The starting design is a nanobody that sits against its target using CDR3, part of CDR2 and one face of its framework. The target is an IraD/Gp25-like domain-containing protein from Silvanigrellales.

Target sequence: MRNIYNILNTRSSLSCSDFQECSKLSAIHFGLPSITHLSMESKIERQLLCNLVEKSINAFEHRLNFINVDFTHYDSLKKEAKLSLKAEYNEDDIVLNLILKISIWEFIVYE

Starting nanobody: QVQLVESGGGLVQPGGSLRLSCAASGFTFDIFLMAWFRQAPGKEREGVSWLFTDNGRTTYVDSVKDRFTISRHNANNTVYLQMNMLKPEDTAIYYCAALTSPPDGNILEFYEYWGQGTQVTVSS

Predicted complex (target, then binder):
Amino acid sequence: MRNIYNILNTRSSLSCSDFQECSKLSAIHFGLPSITHLSMESKIERQLLCNLVEKSINAFEHRLNFINVDFTHYDSLKKEAKLSLKAEYNEDDIVLNLILKISIWEFIVYE
Amino acid sequence: QVQLVESGGGLVQPGGSLRLSCAASGFTFDIFLMAWFRQAPGKEREGVSWLFTDNGRTTYVDSVKDRFTISRHNANNTVYLQMNMLKPEDTAIYYCAALTSPPDGNILEFYEYWGQGTQVTVSS
């Protein structure tokens, strides 16, 4: 859990486009590209967020397999986006809830 | 017990210098990569500088190139960040992080160990 938190709350050195195009991410690219330009009201940009999160977790959390990230809900009053991360850990299925607090640009990770 | 302990933070005027230290102890495996990260108030944590211990290669984020220098003192297992020509935008909590090389040779792509952070404030 701590590594997932660190990945999501560390800004990658790559732009969104370079991050998506990079075939081999290394430790100097650790984290998630800046997402402050994405609108949580846009379905296309919600999907881009999910794709970035999936790629980052795949690259930097090798203990998880079959990672799938879905956008669940955006609460415009609280300025919070909720995502669901589903994966396999030690042959067990796990689900993590990811909340992005847009006011401070912080992900909170819990089961 | 594995620990990374940062020190050397403080308050400094613009144009000044500070040297941060990161003392590593309790590691069972060789450290492959030492890194400095920083987090300014209201911003995401970002990488600042990296030092690869196998060949001594260093890398820096563009905003600190030619101002910051990462170095290592092998005898003390300590990594330093020399910060010169400091600007108000360098104000942040600075974290040391480490990635080890286990005996099976599989290098992890994530930072398993992080320090508690040391505050650097640059104010005019």

All structures and binding effects here are computed estimates, with no experimental test behind them. Residues are numbered sequentially along each chain, not by an antibody scheme.

In CDR3, Tyr111 hydrogen-bonds to the backbone of target Ala27 and rests against that residue and target Phe30. The nanobody's Glu109 bonds to the same backbone, while its Leu108 and Phe110 meet target His62. From CDR2, Trp50 and Phe52 cover target Ile28, and the framework reaches target Asn6, Thr10 and Arg11. Every mutation is made in the nanobody, on the running best.

Problem: What happens with phenylalanine in place of Leu33 and leucine in place of Tyr111?

Solution: The design ranks far lower, with no reliable pose. Leu33, in CDR1, only grazes target Ala27, whereas leucine at 111 gives up both a contacting ring and a hydroxyl. Either mutation could be responsible.

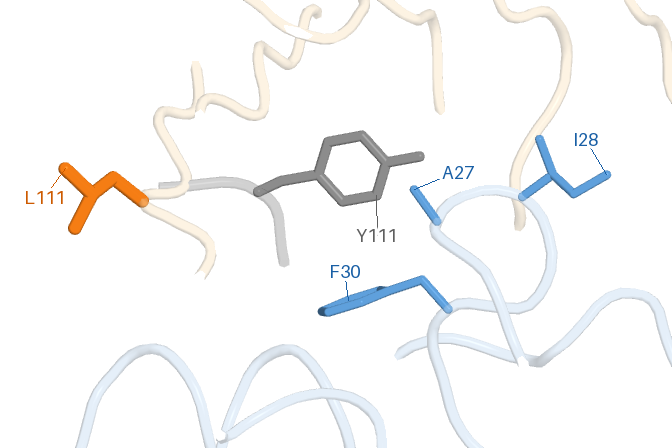
Leucine (orange) in place of Tyr111 (gray), overlaid on the earlier pose, with target Ala27, Ile28 and Phe30 (blue). In every panel, a dashed line is a polar contact in that particular model; the text counts only contacts that most of the models share.

Problem: How does the nanobody fare with threonine in place of Trp50 and histidine in place of Leu108?

Solution: Affinity is expected to fall sharply, and no clear binding mode emerges. Threonine offers target Ile28 much less nonpolar surface, and histidine puts a polar ring beside target His62. Their effects cannot be separated.

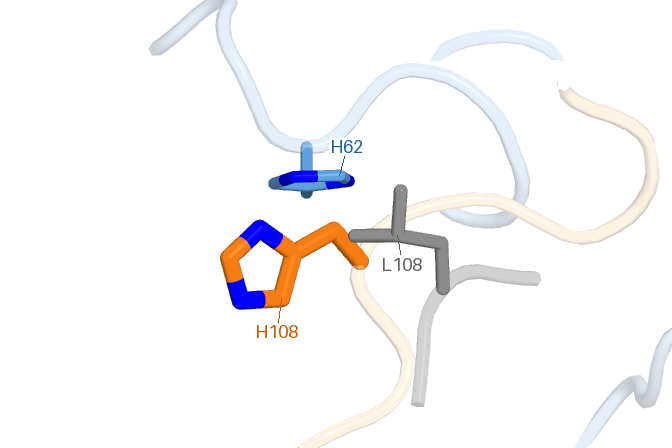
Histidine in place of Leu108, overlaid on the earlier pose by target His62.

Problem: What about alanine in place of Tyr111?

Solution: It ranks far lower, and the nanobody cannot be placed with confidence. This trial isolates the tyrosine, suggesting that its packing on target Phe30, its bond to target Ala27, or both, anchor CDR3.

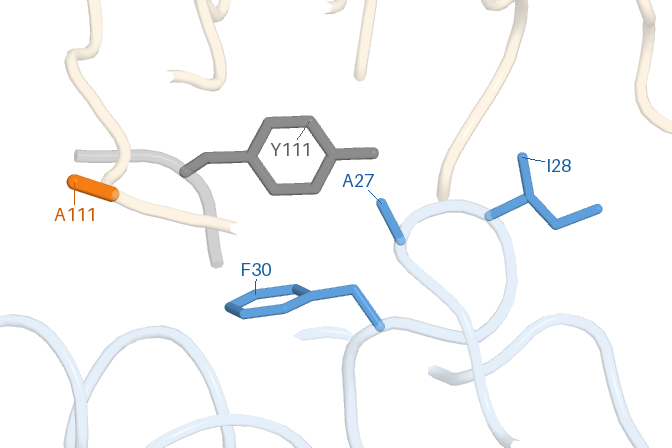
Alanine in place of Tyr111, on the earlier pose with target Ala27, Ile28 and Phe30.

Problem: What follows from leucine in place of Phe52 and arginine in place of Tyr111?

Solution: The pair is expected to reduce affinity greatly and leaves the pose uncertain. Two aromatic rings leave the patch formed by target Ala27, Ile28 and Phe30, a nonpolar surface that probably suits a charged arginine poorly.

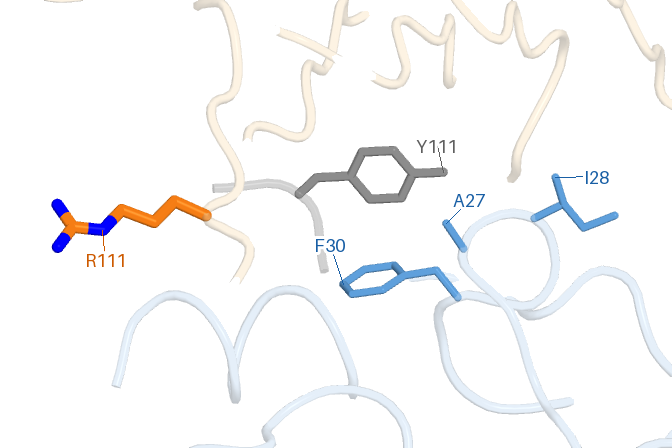
Arginine in place of Tyr111, on the earlier pose with target Ala27, Ile28 and Phe30.

Problem: What does leucine in place of Phe110 do alongside serine in place of Tyr111?

Solution: This variant ranks far lower and lacks a dependable pose. The nanobody's Phe110 lies against target Asn3 and His62, so removing both neighboring rings likely strips much of CDR3's packing surface.

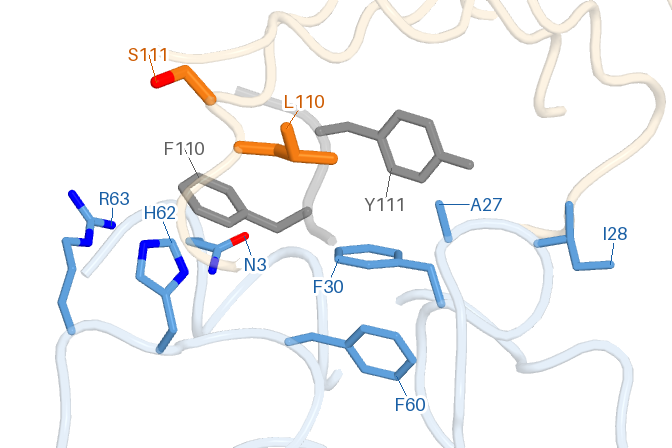
Leucine and serine in place of Phe110 and Tyr111, on the earlier pose near target Asn3, Ala27, Phe30 and His62.

Problem: And serine in place of Asp54, with lysine in place of Phe110?

Solution: Predicted affinity drops steeply, and the pose is unresolved. Asp54, in CDR2, has no consistent target contact, so trading a packed ring for a flexible, charged chain at 110 is the likelier cause, though unproven.

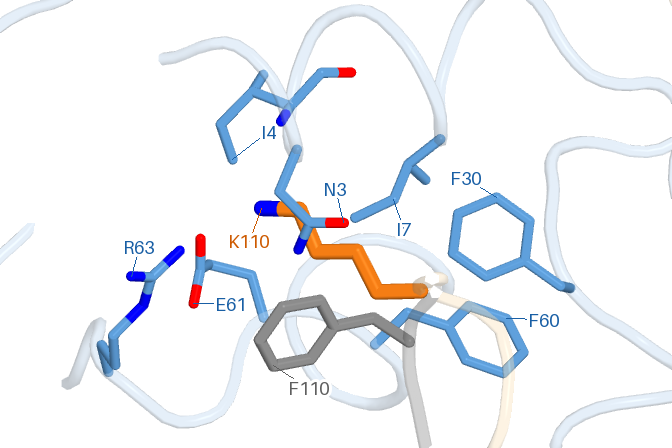
Lysine in place of Phe110, on the earlier pose near target Asn3, Phe30 and Phe60.

Problem: What comes of valine in place of Leu99 and arginine in place of Leu108?

Solution: The design ranks higher and becomes the running best. Both sites are in CDR3: valine still just brushes target Ala27, and arginine leans on target His62 as leucine does. These unchanged contacts do not explain the gain.

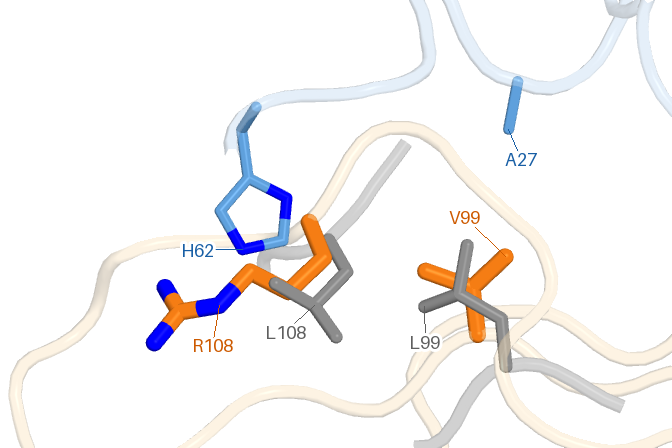
Valine and arginine in place of Leu99 and Leu108, with target Ala27 and His62.

Problem: How does arginine in place of Tyr111 fare as a single mutation?

Solution: It ranks far lower, with no trustworthy pose. Arginine can donate hydrogen bonds, but apparently cannot replace a rigid ring that holds a hydroxyl at the backbone of target Ala27.

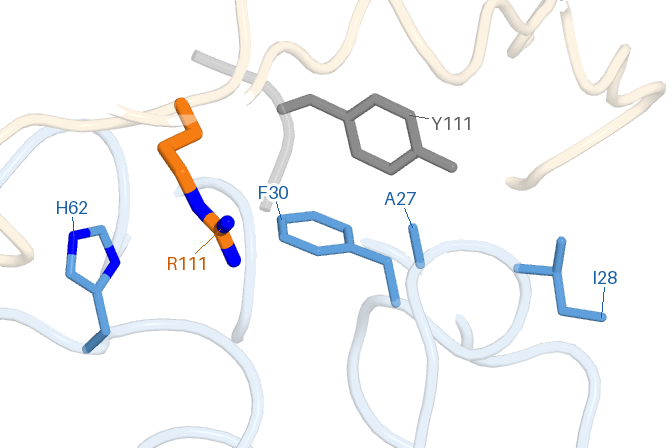
Arginine in place of Tyr111, on the earlier pose with target Ala27, Ile28, Phe30 and His62.

Problem: What about tyrosine in place of Phe52 and glutamine in place of Tyr111?

Solution: A large loss of affinity is expected, and the placement is unclear. The added hydroxyl may be unwelcome near target Ile28, but losing the nanobody's Tyr111 could be enough, judging by the single mutations there.

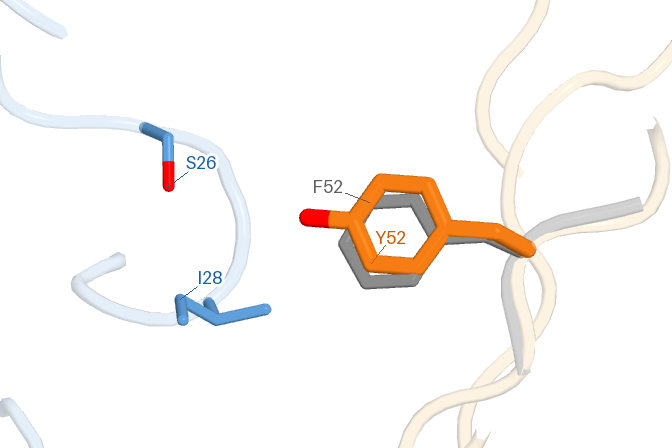
Tyrosine in place of Phe52, on the earlier pose by target Ser26 and Ile28.

Problem: What happens with alanine in place of Glu109 and glycine in place of Glu112?

Solution: The design ranks about the same, and neither mutation is kept. Alanine loses glutamate's bond to target Ala27, but nestles against target Ala27 and Phe60 and makes a backbone bond with target Ala59. Position 112 has no lasting contact either way. Elsewhere, the nanobody's Arg108 gains a bond to target Asn58 while its Phe110 leaves target Phe30, so gains and losses may cancel.

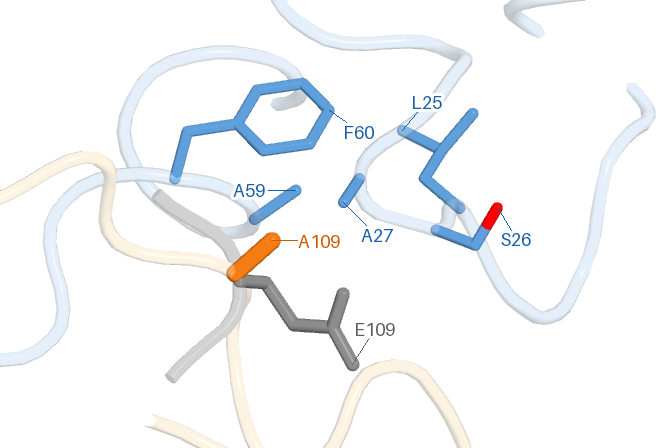
Alanine in place of Glu109, with target Ser26, Ala27, Ala59 and Phe60.

Problem: What is the effect of arginine in place of Asp104 and proline in place of Arg108?

Solution: Together they rank far lower, without a convincing pose. Asp104 has no stable partner on the target, but reversing its charge could disturb CDR3. Proline restricts the backbone and may distort the loop beside target His62.

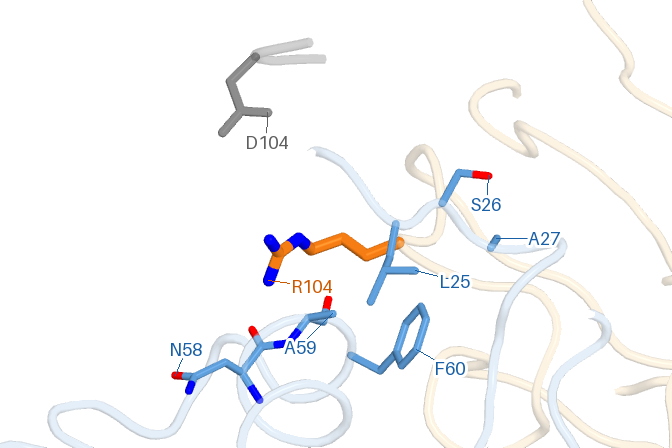
Arginine in place of Asp104, on the earlier pose near target Ser26, Ala27, Asn58 and Ala59.

Problem: What does valine in place of Tyr111 do?

Solution: It is expected to reduce affinity greatly. Valine still touches target Phe30, but the bond and packing with target Ala27 vanish, and the nanobody's Phe110 loses target Asn3. Being hydrophobic seems insufficient here.

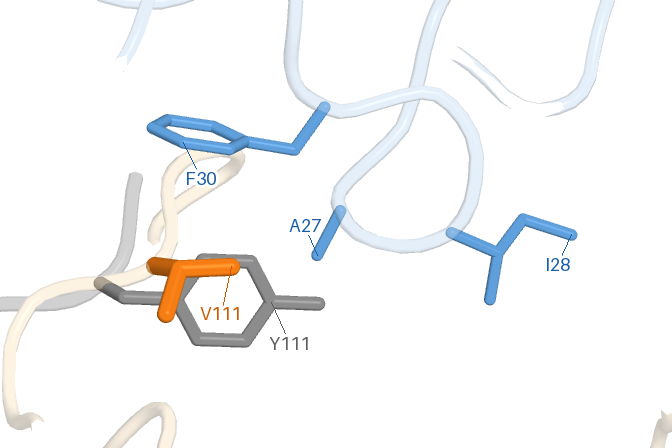
Valine in place of Tyr111, with target Ala27, Ile28 and Phe30.

Problem: How about glutamine in place of Leu33 and proline in place of Trp50?

Solution: The variant ranks far lower, and its pose is in doubt. Proline removes a broad ring from target Ile28 and may disrupt the nanobody's strand, while glutamine adds polarity near target Ala27.

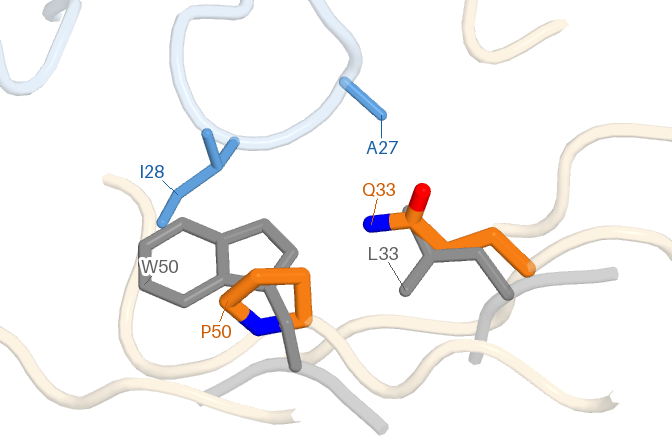
Glutamine and proline in place of Leu33 and Trp50, with target Ala27 and Ile28.

Problem: What if the only mutation is alanine in place of Trp50?

Solution: Expected affinity falls a long way, with no well-defined pose. This isolates the tryptophan, whose coverage of target Ile28 is probably more than a methyl group can supply.

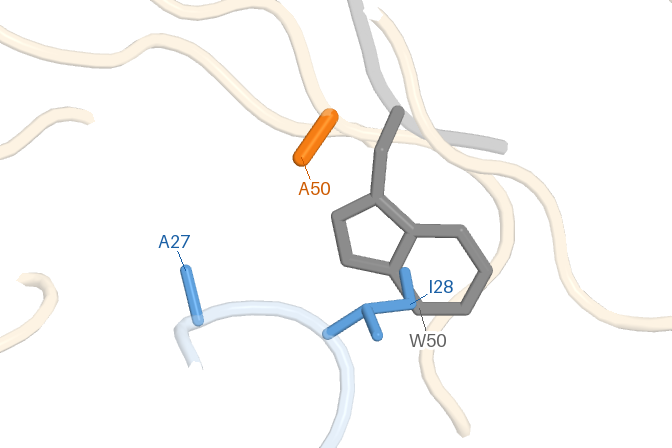
Alanine in place of Trp50, on the earlier pose by target Ala27 and Ile28.

Problem: What happens with leucine in place of Arg108, restoring the original residue?

Solution: It ranks higher and is carried forward. Leucine lies against target Arg63, and the backbones of nanobody residues 107 and 108 now hydrogen-bond to target His62. The nanobody's Glu109 trades its bond to target Ala27 for contact with target Asn3 and Arg63, while its Phe110 loses that asparagine. Only Val99 now differs from the start, so it earns credit for the net gain, perhaps by changing how CDR3 settles.

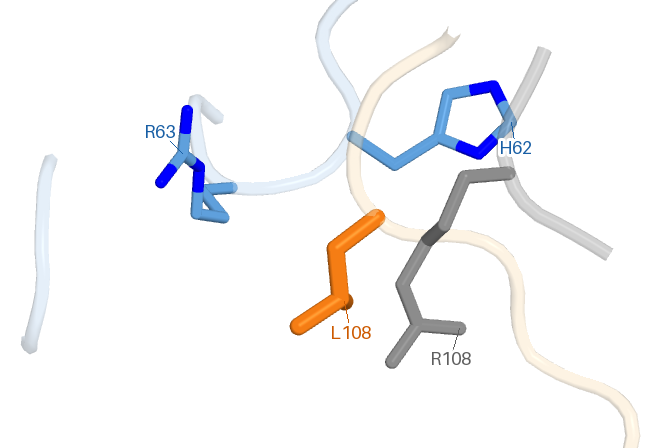
Leucine in place of Arg108, with the old nanobody overlaid on the new pose by target His62 and Arg63.

Problem: What follows from tryptophan in place of Phe52 and lysine in place of Leu108?

Solution: The pair is expected to enhance affinity, and both join the running best. Tryptophan offers target Ile28 a larger ring. Lysine keeps the backbone bond to target His62 and the contact with target Arg63, although the nanobody's Phe110 leaves that histidine. Better coverage of the isoleucine is plausible, but neither mutation is tested alone.

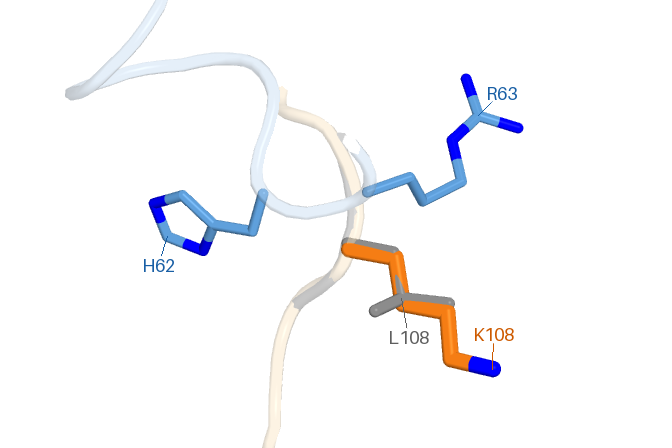
Lysine in place of Leu108, with target His62 and Arg63.

Problem: What comes of alanine in place of Ile107 and tyrosine in place of Phe110?

Solution: This design ranks far lower. In the running best, Phe110 fits against target Ala27, Phe30 and Phe60, with a backbone bond to the last. Tyrosine retains only the Phe60 packing and meets target Asn3 and His62 instead, while nanobody positions 107 and 108 lose their bonds to that histidine. The added hydroxyl, the smaller alanine or both may displace the loop.

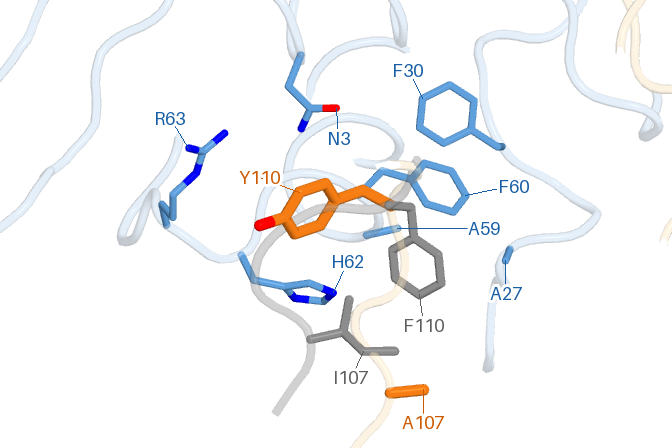
Alanine and tyrosine in place of Ile107 and Phe110, with target Asn3, Phe30, Phe60 and His62.

Problem: And valine in place of Ile107, with aspartate in place of Glu109?

Solution: They are expected to reduce affinity substantially. Valine preserves the backbone bond to target His62, and aspartate keeps glutamate's salt bridge to target Arg63 while escaping the like charge of target Glu61. However, aspartate misses target Asn3, and framework Phe37 loses target Phe30. Such modest changes only partly explain the drop.

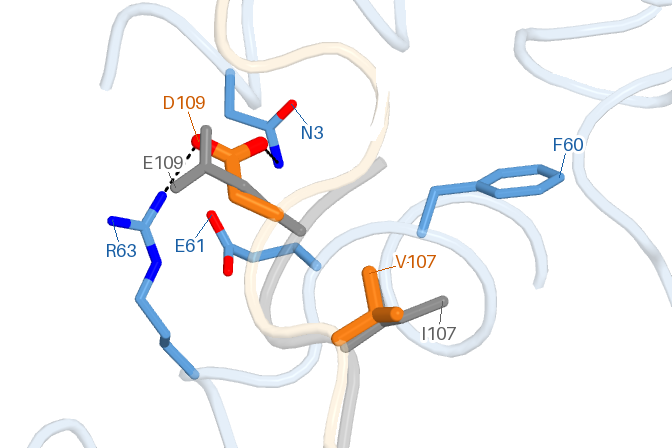
Valine and aspartate in place of Ile107 and Glu109, with target Asn3, Phe60, Glu61 and Arg63.

Problem: What about phenylalanine in place of Ile107 and asparagine in place of Tyr111?

Solution: The result ranks far lower, with no credible pose. Asparagine is probably too short to reproduce tyrosine's contacts with target Ala27 and Phe30. Any effect of the bulkier ring near target His62 remains unknown.

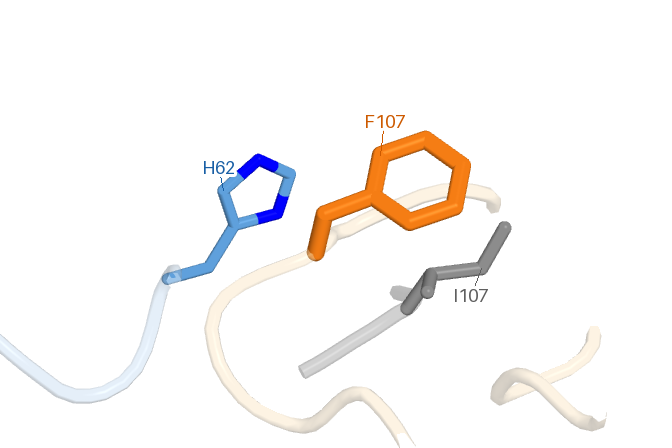
Phenylalanine in place of Ile107, on the earlier pose by target His62.

The best design overall carries valine in place of Leu99, tryptophan in place of Phe52 and lysine in place of Leu108. It ranks far higher than the start, and its interface is predicted with moderate confidence.

Final nanobody: QVQLVESGGGLVQPGGSLRLSCAASGFTFDIFLMAWFRQAPGKEREGVSWLWTDNGRTTYVDSVKDRFTISRHNANNTVYLQMNMLKPEDTAIYYCAAVTSPPDGNIKEFYEYWGQGTQVTVSS

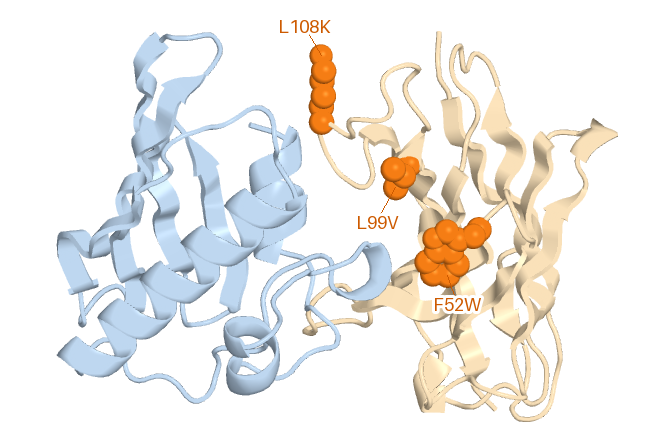
The final complex, with the target pale blue, the nanobody pale orange and the mutated side chains as orange spheres.

The predictions favor a binder that covers target Ala27, Ile28, Phe30 and Phe60 with aromatic rings. The evidence is clearest for the nanobody's Tyr111, which combines packing with a hydrogen bond, and its Trp50. Phenylalanine at 110 and tryptophan at 52 also look favorable, though only paired mutations test them. In the final model, framework Phe37, Glu44, Arg45 and Trp114 extend the interface over target Asn6, Thr10 and Arg11.

Within CDR3, the predictions favor valine at 99 and a backbone at 107 and 108 that can bond to target His62. Leucine or lysine fits at 108, and the best design retains Ile107 and Glu109, the latter paired with target Arg63. The changes to avoid are replacing Tyr111 or shrinking Trp50 and, less certainly, introducing proline at the interface, adding polarity at 110, or shortening 107 and 109 together.